# A helical minibinder against a bacterial hydroxylase

The starting design is a 91-residue minibinder, and its target is a bacterial hydroxylase.

Target sequence: MKKSIQVNYLEIITPNVDQVCTSYSETLQVSFSEAIAELGGARTAALNSGDTLGIRTPMHDAEEPTTRPYYLVDDIKITVSEAENSGAQVLVPPMKTSHRSQCAIVSFDSIQNGFWQV

Starting design: ETEEEKRLQIIKIGAMVYAALALLALQKGDKELYEEMIEKFKEVYDDAMDYVDDNEDDLKDMDIDELKEVLGDYFDENLEYLKEVEKKLNQ

Predicted structure:
């Protein structure tokens, strides 16, 4: 068990998706996908590392603009349990997103973090 | 991964966002926002089930019954968690 934890998806939430995508394209030399209407125009780019950058508009006025990293973990139930024991607030407990994958969202002092288990 | 499979993943992500917003509303004591977020969460669930039913031919490489079960379990577990948090916050 030697692999380090990695951030494999960075979600950026902004009311100005096209402008922010342009800034990332010019700064990081990446290309964004076509907008996905069902997620408020979300667009994604693959980084050289193999990680993904996702940029979308808030889905509701109550969703404040932010960035939310998603960490790839081996055992999401243990990870979320340890986060909660450290004082984190569980916003979305581990839930299956497919047969093989699960996702969760926690908040460390109002900083939202996601976890993926594949 | 087909475009239809990607769309279903995106729908699940949207549902997750509404669930997170519902929890934050509960913790702030914002009952109006909480109820709105629960309503939107349920709308995403209904829309997802309609999408699966309406697109069975395009999703034929997937087990439709299993897909509906995963979606249903996803929504039920989120609602149960929100109820438990609500009970704890109401003392």
């Amino acid at each position: 068990m030697k692999k380090s934890i990695q951030v494999n998806y960075l979600e950026i939430i902004t009311p100005n998706v096209d402008q922010v995508c342009t800034s990332y394209s010019e700064t990081l030399q990446v290309s964004f996908s076509e907008a996905i209407a069902e997620l408020g125009g979300a667009r994604t780019a693959a980084l050289n590392s193999g990680d993904t950058l996702g940029i979308r508009t808030p889905m509701h006025d109550a969703e404040e603009p932010t960035t939310r990293p998603y960490y790839l973990v081996d055992d999401i139930k243990i990870t979320v349990s340890e986060a909660e024991n450290s004082g984190a607030q569980v916003l979305v407990p581990p839930m299956k997103t497919s047969h093989r994958s699960q996702c969760a969202i926690v908040s460390f002092d109002s900083i939202q973090n996601g976890f993926w288990q594949v | 991964e087909t475009e239809e499979e990607k769309r279903l993943q995106i729908i699940k992500i949207g549902a997750m966002v509404y669930a997170a917003l519902a929890l934050l509303a509960l913790q702030k004591g914002d009952k109006e926002l909480y109820e709105e977020m629960i309503e939107k969460f349920k709308e995403v669930y209904d829309d997802a089930m309609d999408y699966v039913d309406d697109n069975e031919d395009d999703l034929k490489d997937m087990d439709i019954d299993e897909l509906k079960e995963v979606l249903g379990d996803y929504f039920d577990e989120n609602l149960e968690y929100l109820k438990e948090v609500e009970k704890k916050l109401n003392q």

Binder helix 1 supplies most of the interface, setting Met16, Ala20, Leu23 and Leu24 against nonpolar side chains on the target's strands. Helix 2 meets the target loop around His60, and helix 3 lies along target Pro93, Met95 and His99.

All structures and effects on binding here are computed, so they are plausible estimates rather than measurements. Each design is compared with the parent sequence, the best one up to that point.

## The middle of helix 1

Val17Leu enlarges a binder residue that rests against target Met59. The substitution is predicted to diminish binding. No reliable placement of the binder emerges, so a poor fit of leucine's branched tip is only a guess.

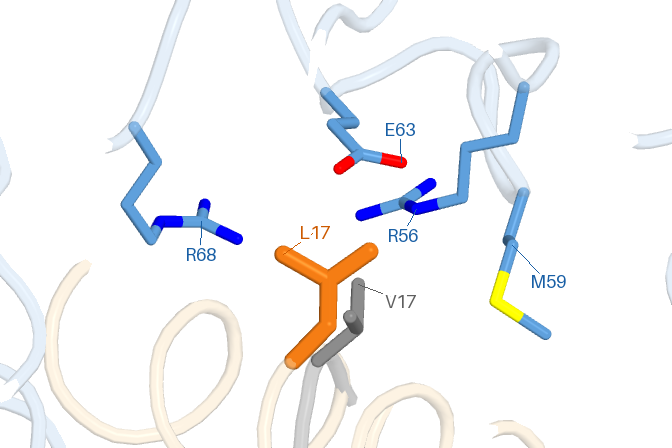
Val17Leu near target Arg56, Met59 and Arg68, with the old side chain gray, the new one orange and target residues blue. Each close-up shows one of several predicted models, with close polar atoms joined by dashes; the text follows the consensus of the predictions, so the two can differ.

Leu21Ile reshapes the binder side chain that touches target Glu63. The modelled interaction gets weaker, and the binder's position becomes uncertain. Branching next to the backbone may suit this helical site less well.

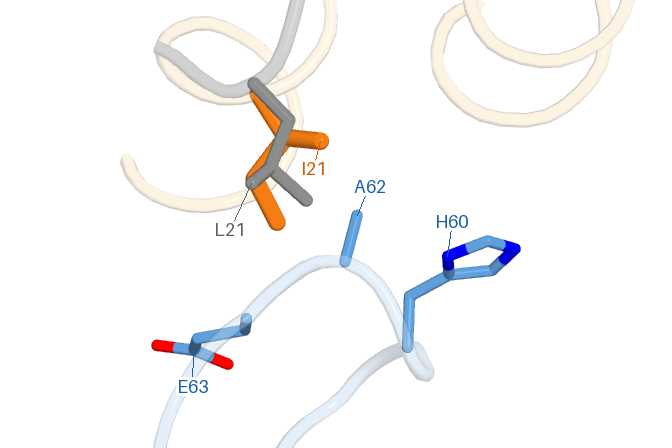
Leu21Ile beside target His60, Ala62 and Glu63.

Met16Glu puts an acid where methionine lies against target Val92, Cys103 and Ile105. Predicted binding diminishes, with no dependable pose. Burying a charge in this nonpolar patch would probably cost hydration without offering a partner in return.

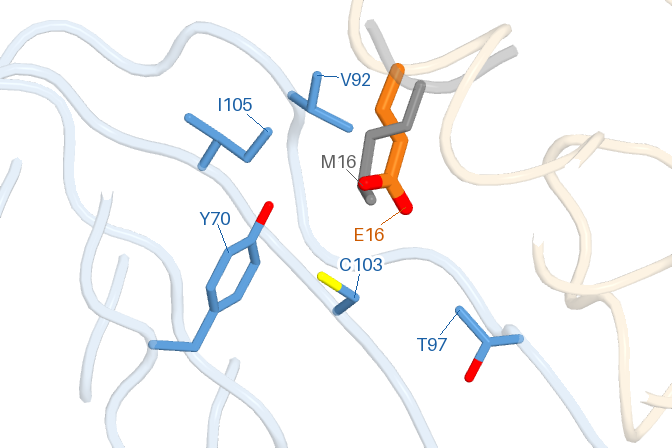
Met16Glu, laid onto the parent's pose, with target Val92, Cys103 and Ile105.

Leu21Met offers target Glu63 an unbranched neighbor in place of leucine. Predicted binding is about the same, and Leu21 stays. Methionine touches target Ala62 as well as Glu63, while binder Glu66 loses its packing against target His99, so small effects may cancel.

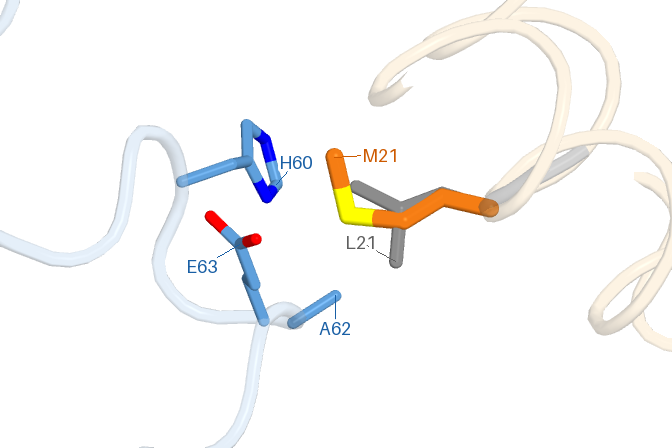
Leu21Met beside target His60, Ala62 and Glu63.

## The target's Val90 to Met95 stretch

Ala20Gly/Leu23Met/Tyr74Arg changes two binder residues on target Leu91 and a tyrosine on target Met95. The modelled interaction gets much weaker, and the complex has no trustworthy arrangement. Glycine may loosen the helix, or arginine may cover methionine poorly, but the effects cannot be separated.

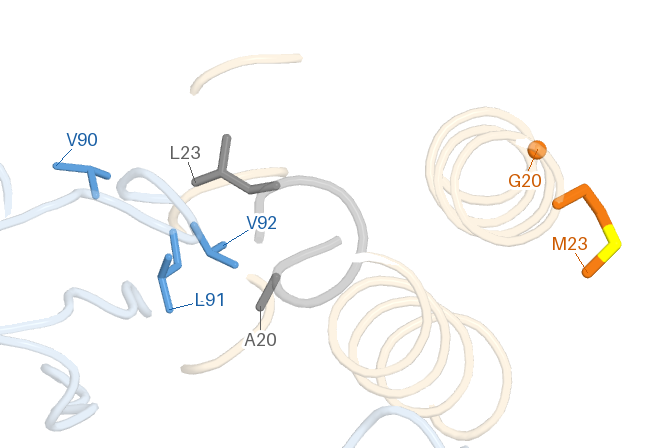
Ala20Gly and Leu23Met, laid onto the parent's pose, with target Val90, Leu91 and Val92.

Tyr81Arg replaces a binder residue that contacts target Val90 and Pro93 and hydrogen-bonds to the Val90 backbone. This is predicted to diminish binding. Its new contacts are uncertain, though a flexible, charged chain is plausibly a poor substitute for a ring against proline.

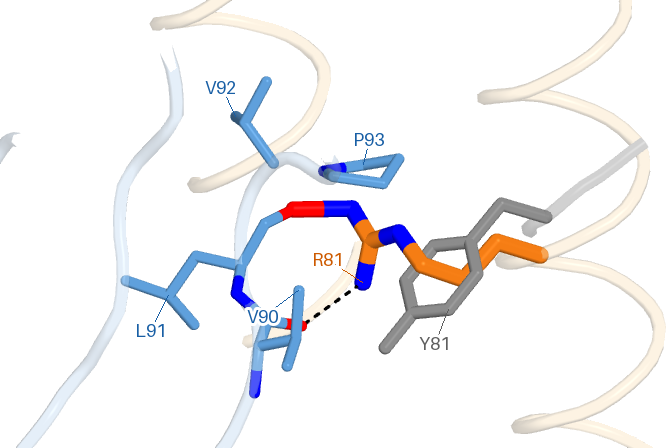
Tyr81Arg near target Val90 and Pro93.

Arg7Leu/Asn78Met/Tyr81Phe alters the binder's salt bridge partner for target Glu38, a neighbor of target Met95, and the tyrosine bonded to target Val90. The computed interaction weakens, leaving the docking unclear. Leucine cannot form the salt bridge, nor phenylalanine the hydrogen bond, though no substitution is tested alone.

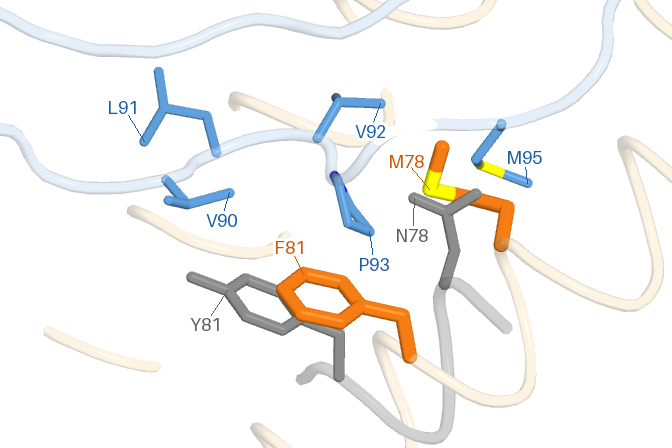
Asn78Met and Tyr81Phe with target Val90, Pro93 and Met95.

Tyr74Phe removes the hydroxyl from the binder ring lying on target Met95. It is predicted to boost binding and enters the parent sequence. Phenylalanine keeps the same contact, which suggests that the site prefers a ring with no polar group to accommodate.

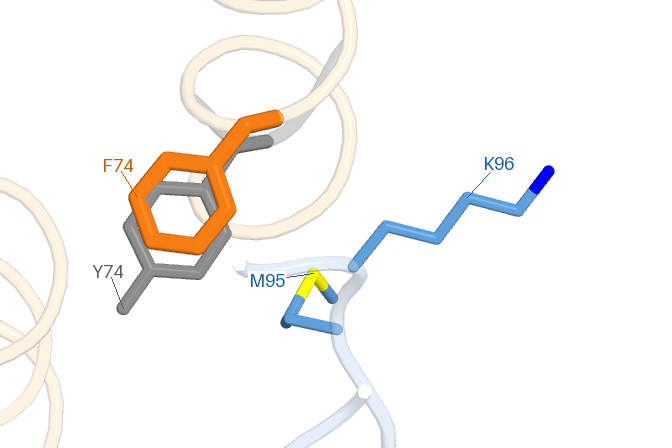
Tyr74Phe beside target Met95 and Lys96.

## The flanks of helix 1 and the target's Thr97 loop

In Ile10Leu/Leu23Asn/Met62Tyr, the outgoing isoleucine touches target Ile36 and Leu39, the leucine touches target Leu91, and the methionine has no steady partner. The modelled interaction gets stronger, and all three substitutions are carried forward.

Binder Leu10 now meets target Tyr9 and Thr44. Binder Asn23 stays against target Leu91 and hydrogen-bonds to its backbone and that of Val90, while binder Tyr81 gives up its own bond there. Binder Tyr62 finds no lasting contact. The new backbone bonds may help, but the credit belongs to the group.

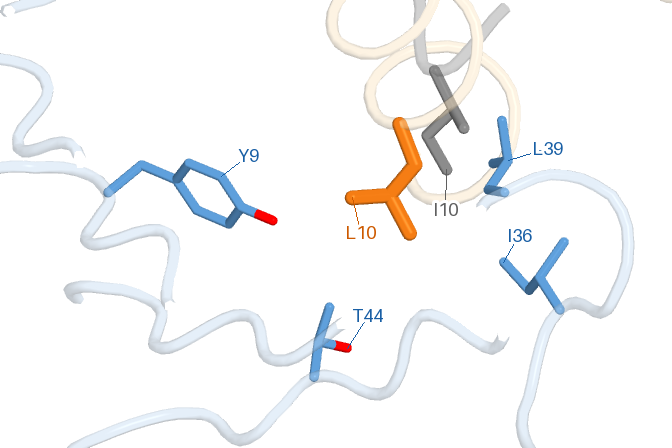
Ile10Leu among target Tyr9, Ile36, Leu39 and Thr44.

Phe74Tyr returns the hydroxyl to a binder ring that now touches target Met95 and Thr97. Predicted binding falls sharply. Tyrosine keeps both neighbors, although binder Met16 loses contact with target Ala104. Both comparisons at this position favor phenylalanine, perhaps because the hydroxyl sheds water without gaining a hydrogen bond.

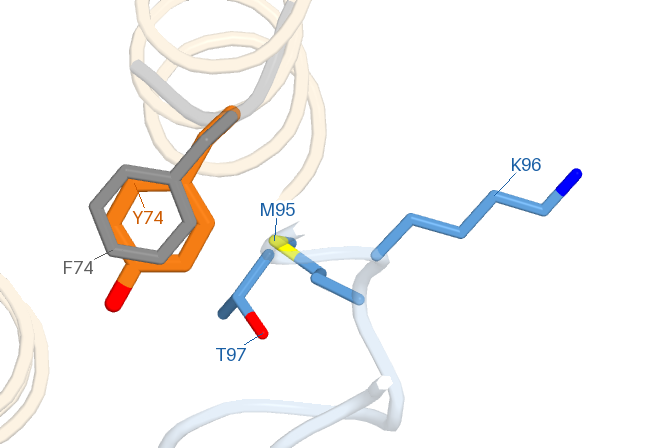
Phe74Tyr with target Met95, Lys96 and Thr97.

Glu66Asn shortens and neutralizes the binder residue that hydrogen-bonds to target His99. The modelled interaction is essentially unchanged, and Glu66 stays. Asparagine only grazes the histidine, so that bond probably contributes little.

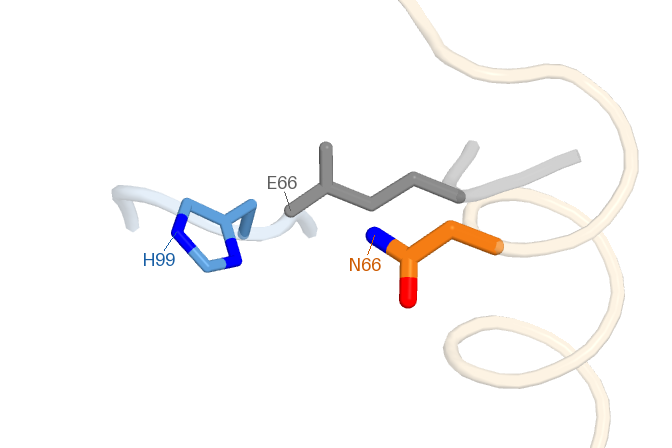
Glu66Asn beside target His99.

Gln9Glu gives a charge to the binder side chain against target Trp116. Predicted binding holds steady, and the parent sequence stands. Glutamate makes only faint contact with target Thr97, Ser98, Ser101 and Trp116, and may remain hydrated enough to be tolerated.

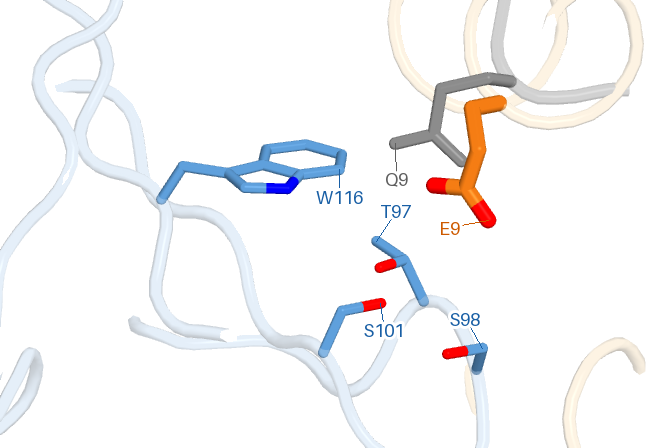
Gln9Glu near target Thr97, Ser98, Ser101 and Trp116.

Lys12Arg exchanges basic residues where the binder leans on target Thr97 and hydrogen-bonds to its backbone. The substitution is expected to diminish binding. Arginine preserves both interactions, so the contacts do not explain the loss.

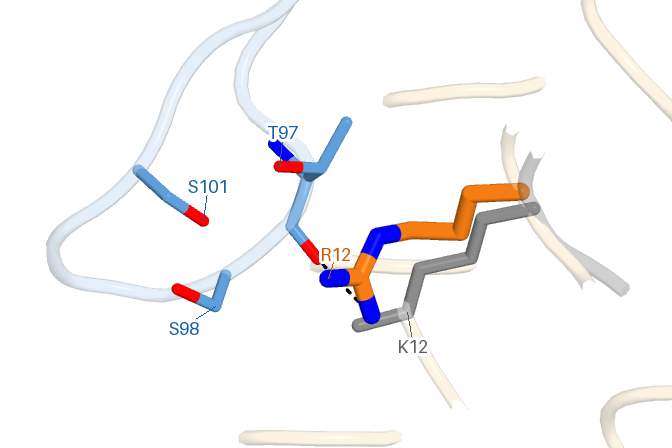
Lys12Arg with target Thr97, Ser98 and Ser101.

Gln27Ala trims a binder residue that, in this parent sequence, only brushes target Gln89. The modelled interaction gets much weaker. Alanine's contact is similarly marginal, which leaves so large an effect unexplained.

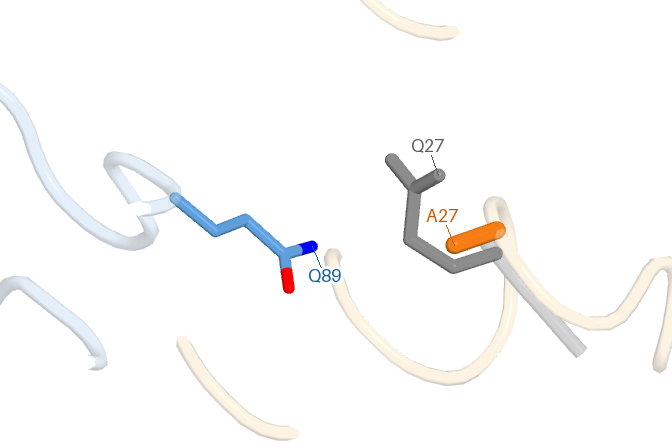
Gln27Ala beside target Gln89.

Gln9Trp places a large ring where glutamine meets target Trp116. There is little change in predicted binding, and Gln9 stays. The ring touches target Tyr9 and Trp116, and binder Lys6 gains a hydrogen bond to target Thr44, but binder Met16 loses target Ala104. The additions may be offset by a poorer fit nearby.

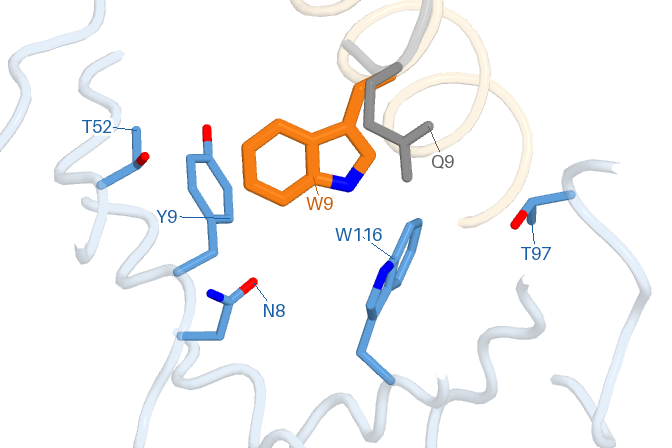
Gln9Trp among target Tyr9, Thr97 and Trp116.

Glu77Trp swaps an acid for an aromatic at a binder position adjoining target Met95. It is predicted to diminish binding greatly. Tryptophan keeps that contact, but binder Leu10, Met16 and Phe74 lose target Tyr9, Ala104 and Thr97, respectively. Its bulk may shift how the whole binder sits.

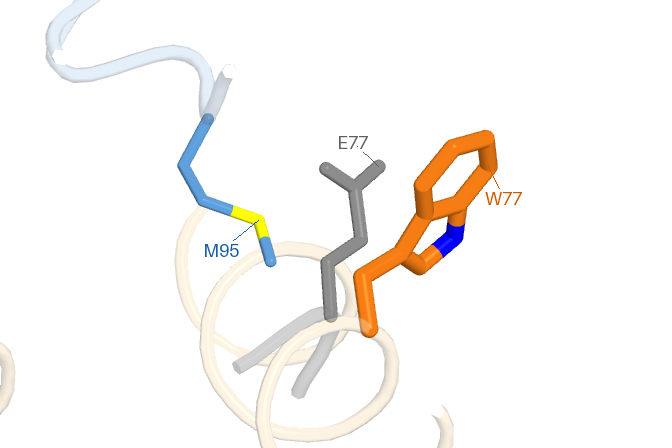
Glu77Trp beside target Met95.

## Helix 1 between the target's Met59 and Thr97 loops

Val17Arg introduces a long, charged chain where valine touches target Met59. The modelled interaction stays about level, and Val17 is retained. Arginine still meets Met59, forms a salt bridge with target Glu11 and hydrogen-bonds to the target's Leu39 backbone. It also lies against target Arg56, where repulsion may cancel those gains. Size alone therefore seems not to explain the earlier leucine result.

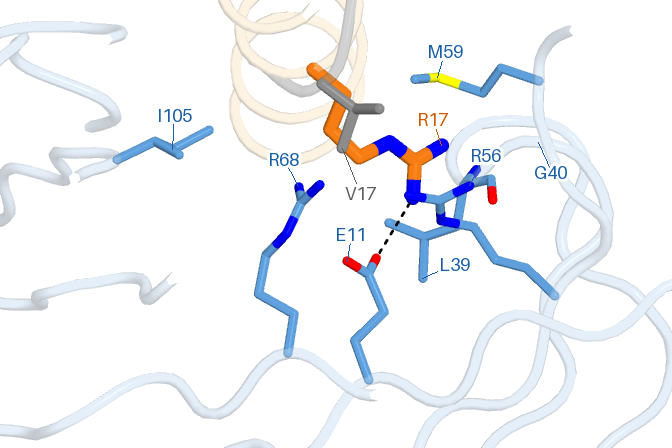
Val17Arg among target Glu11, Leu39, Arg56 and Met59.

Lys12Leu puts a nonpolar side chain in place of the lysine that touches target Thr97 and bonds to its backbone. A large boost in binding is predicted, and Leu12 joins the parent sequence.

Leucine still rests on target Thr97, while binder Gln9 takes over the backbone hydrogen bond. Binder Lys6 and Gln27 gain bonds to target Thr52 and Gln89, though binder Asn23 loses its bond to target Val90. Leucine may cover the threonine without the cost of partly burying a charge, a cost that lysine and arginine would share.

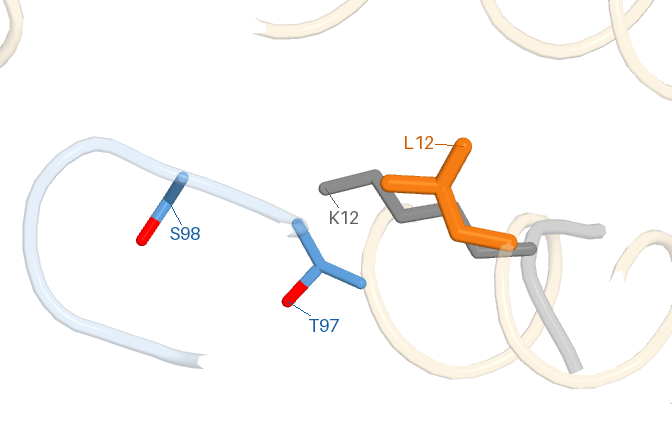
Lys12Leu beside target Thr97 and Ser98.

Val17Pro/Gln27Ser/Asn78Leu changes a valine against target Met59 and Arg68, the glutamine bonded to target Gln89, and an asparagine on target Met95. The modelled interaction gets weaker. Proline keeps valine's contacts and leucine adds target Val92, but serine scarcely reaches Gln89, and binder Gln9 loses its bonds to target Thr97. Helix distortion by proline and the shorter reach of serine are both possible causes.

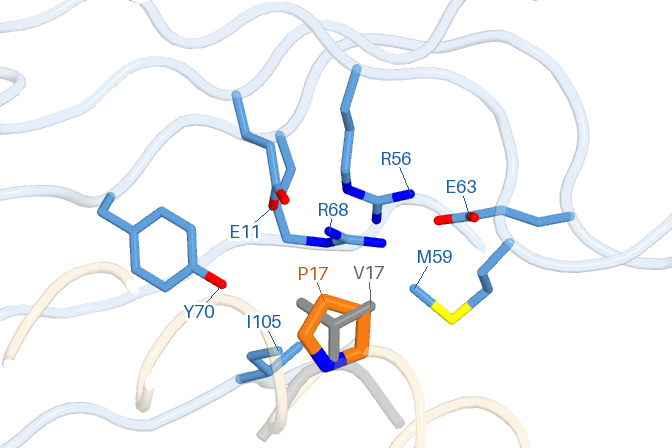
Val17Pro with target Met59, Arg68 and Ile105.

## The interface as a whole

The best design overall carries Ile10Leu/Lys12Leu/Leu23Asn/Met62Tyr/Tyr74Phe. It is predicted to bind much more strongly than the starting design, and its interface is modelled with confidence.

Final sequence: ETEEEKRLQLILIGAMVYAALANLALQKGDKELYEEMIEKFKEVYDDAMDYVDDNEDDLKDYDIDELKEVLGDFFDENLEYLKEVEKKLNQ

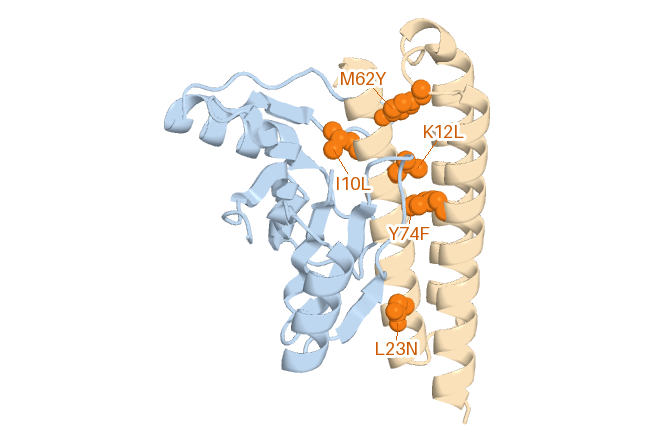
The final complex, with the target pale blue, the binder pale orange and side chains that differ from the start as orange spheres.

The predictions favor a nonpolar center. The clearest preferences are binder Leu12 on target Thr97 and binder Phe74 on target Met95 and Thr97. Alongside them, binder Met16 covers target Val92, Cys103 and Ile105, binder Ala20 and Leu24 meet target Leu91, binder Val17 meets target Met59, and the binder's Tyr81 ring lies on target Pro93.

Around that center, the favored design uses amides for hydrogen bonds: binder Gln9, Asn23 and Gln27 pair with target Thr97, the Leu91 backbone and Gln89, respectively. Binder Arg7 adds a salt bridge to target Glu38. Among these polar residues, only Gln27 has its importance supported by a single substitution. Binder positions 9 and 66 tolerate the changes tried, at least before Leu12 is present.

The predictions argue against a basic residue at binder position 12 or 81, an acid at 16, leucine at 17, isoleucine at 21, alanine at 27, a ring hydroxyl at 74 and tryptophan at 77. They favor matching the local polarity and shape of the target over simply adding contacts.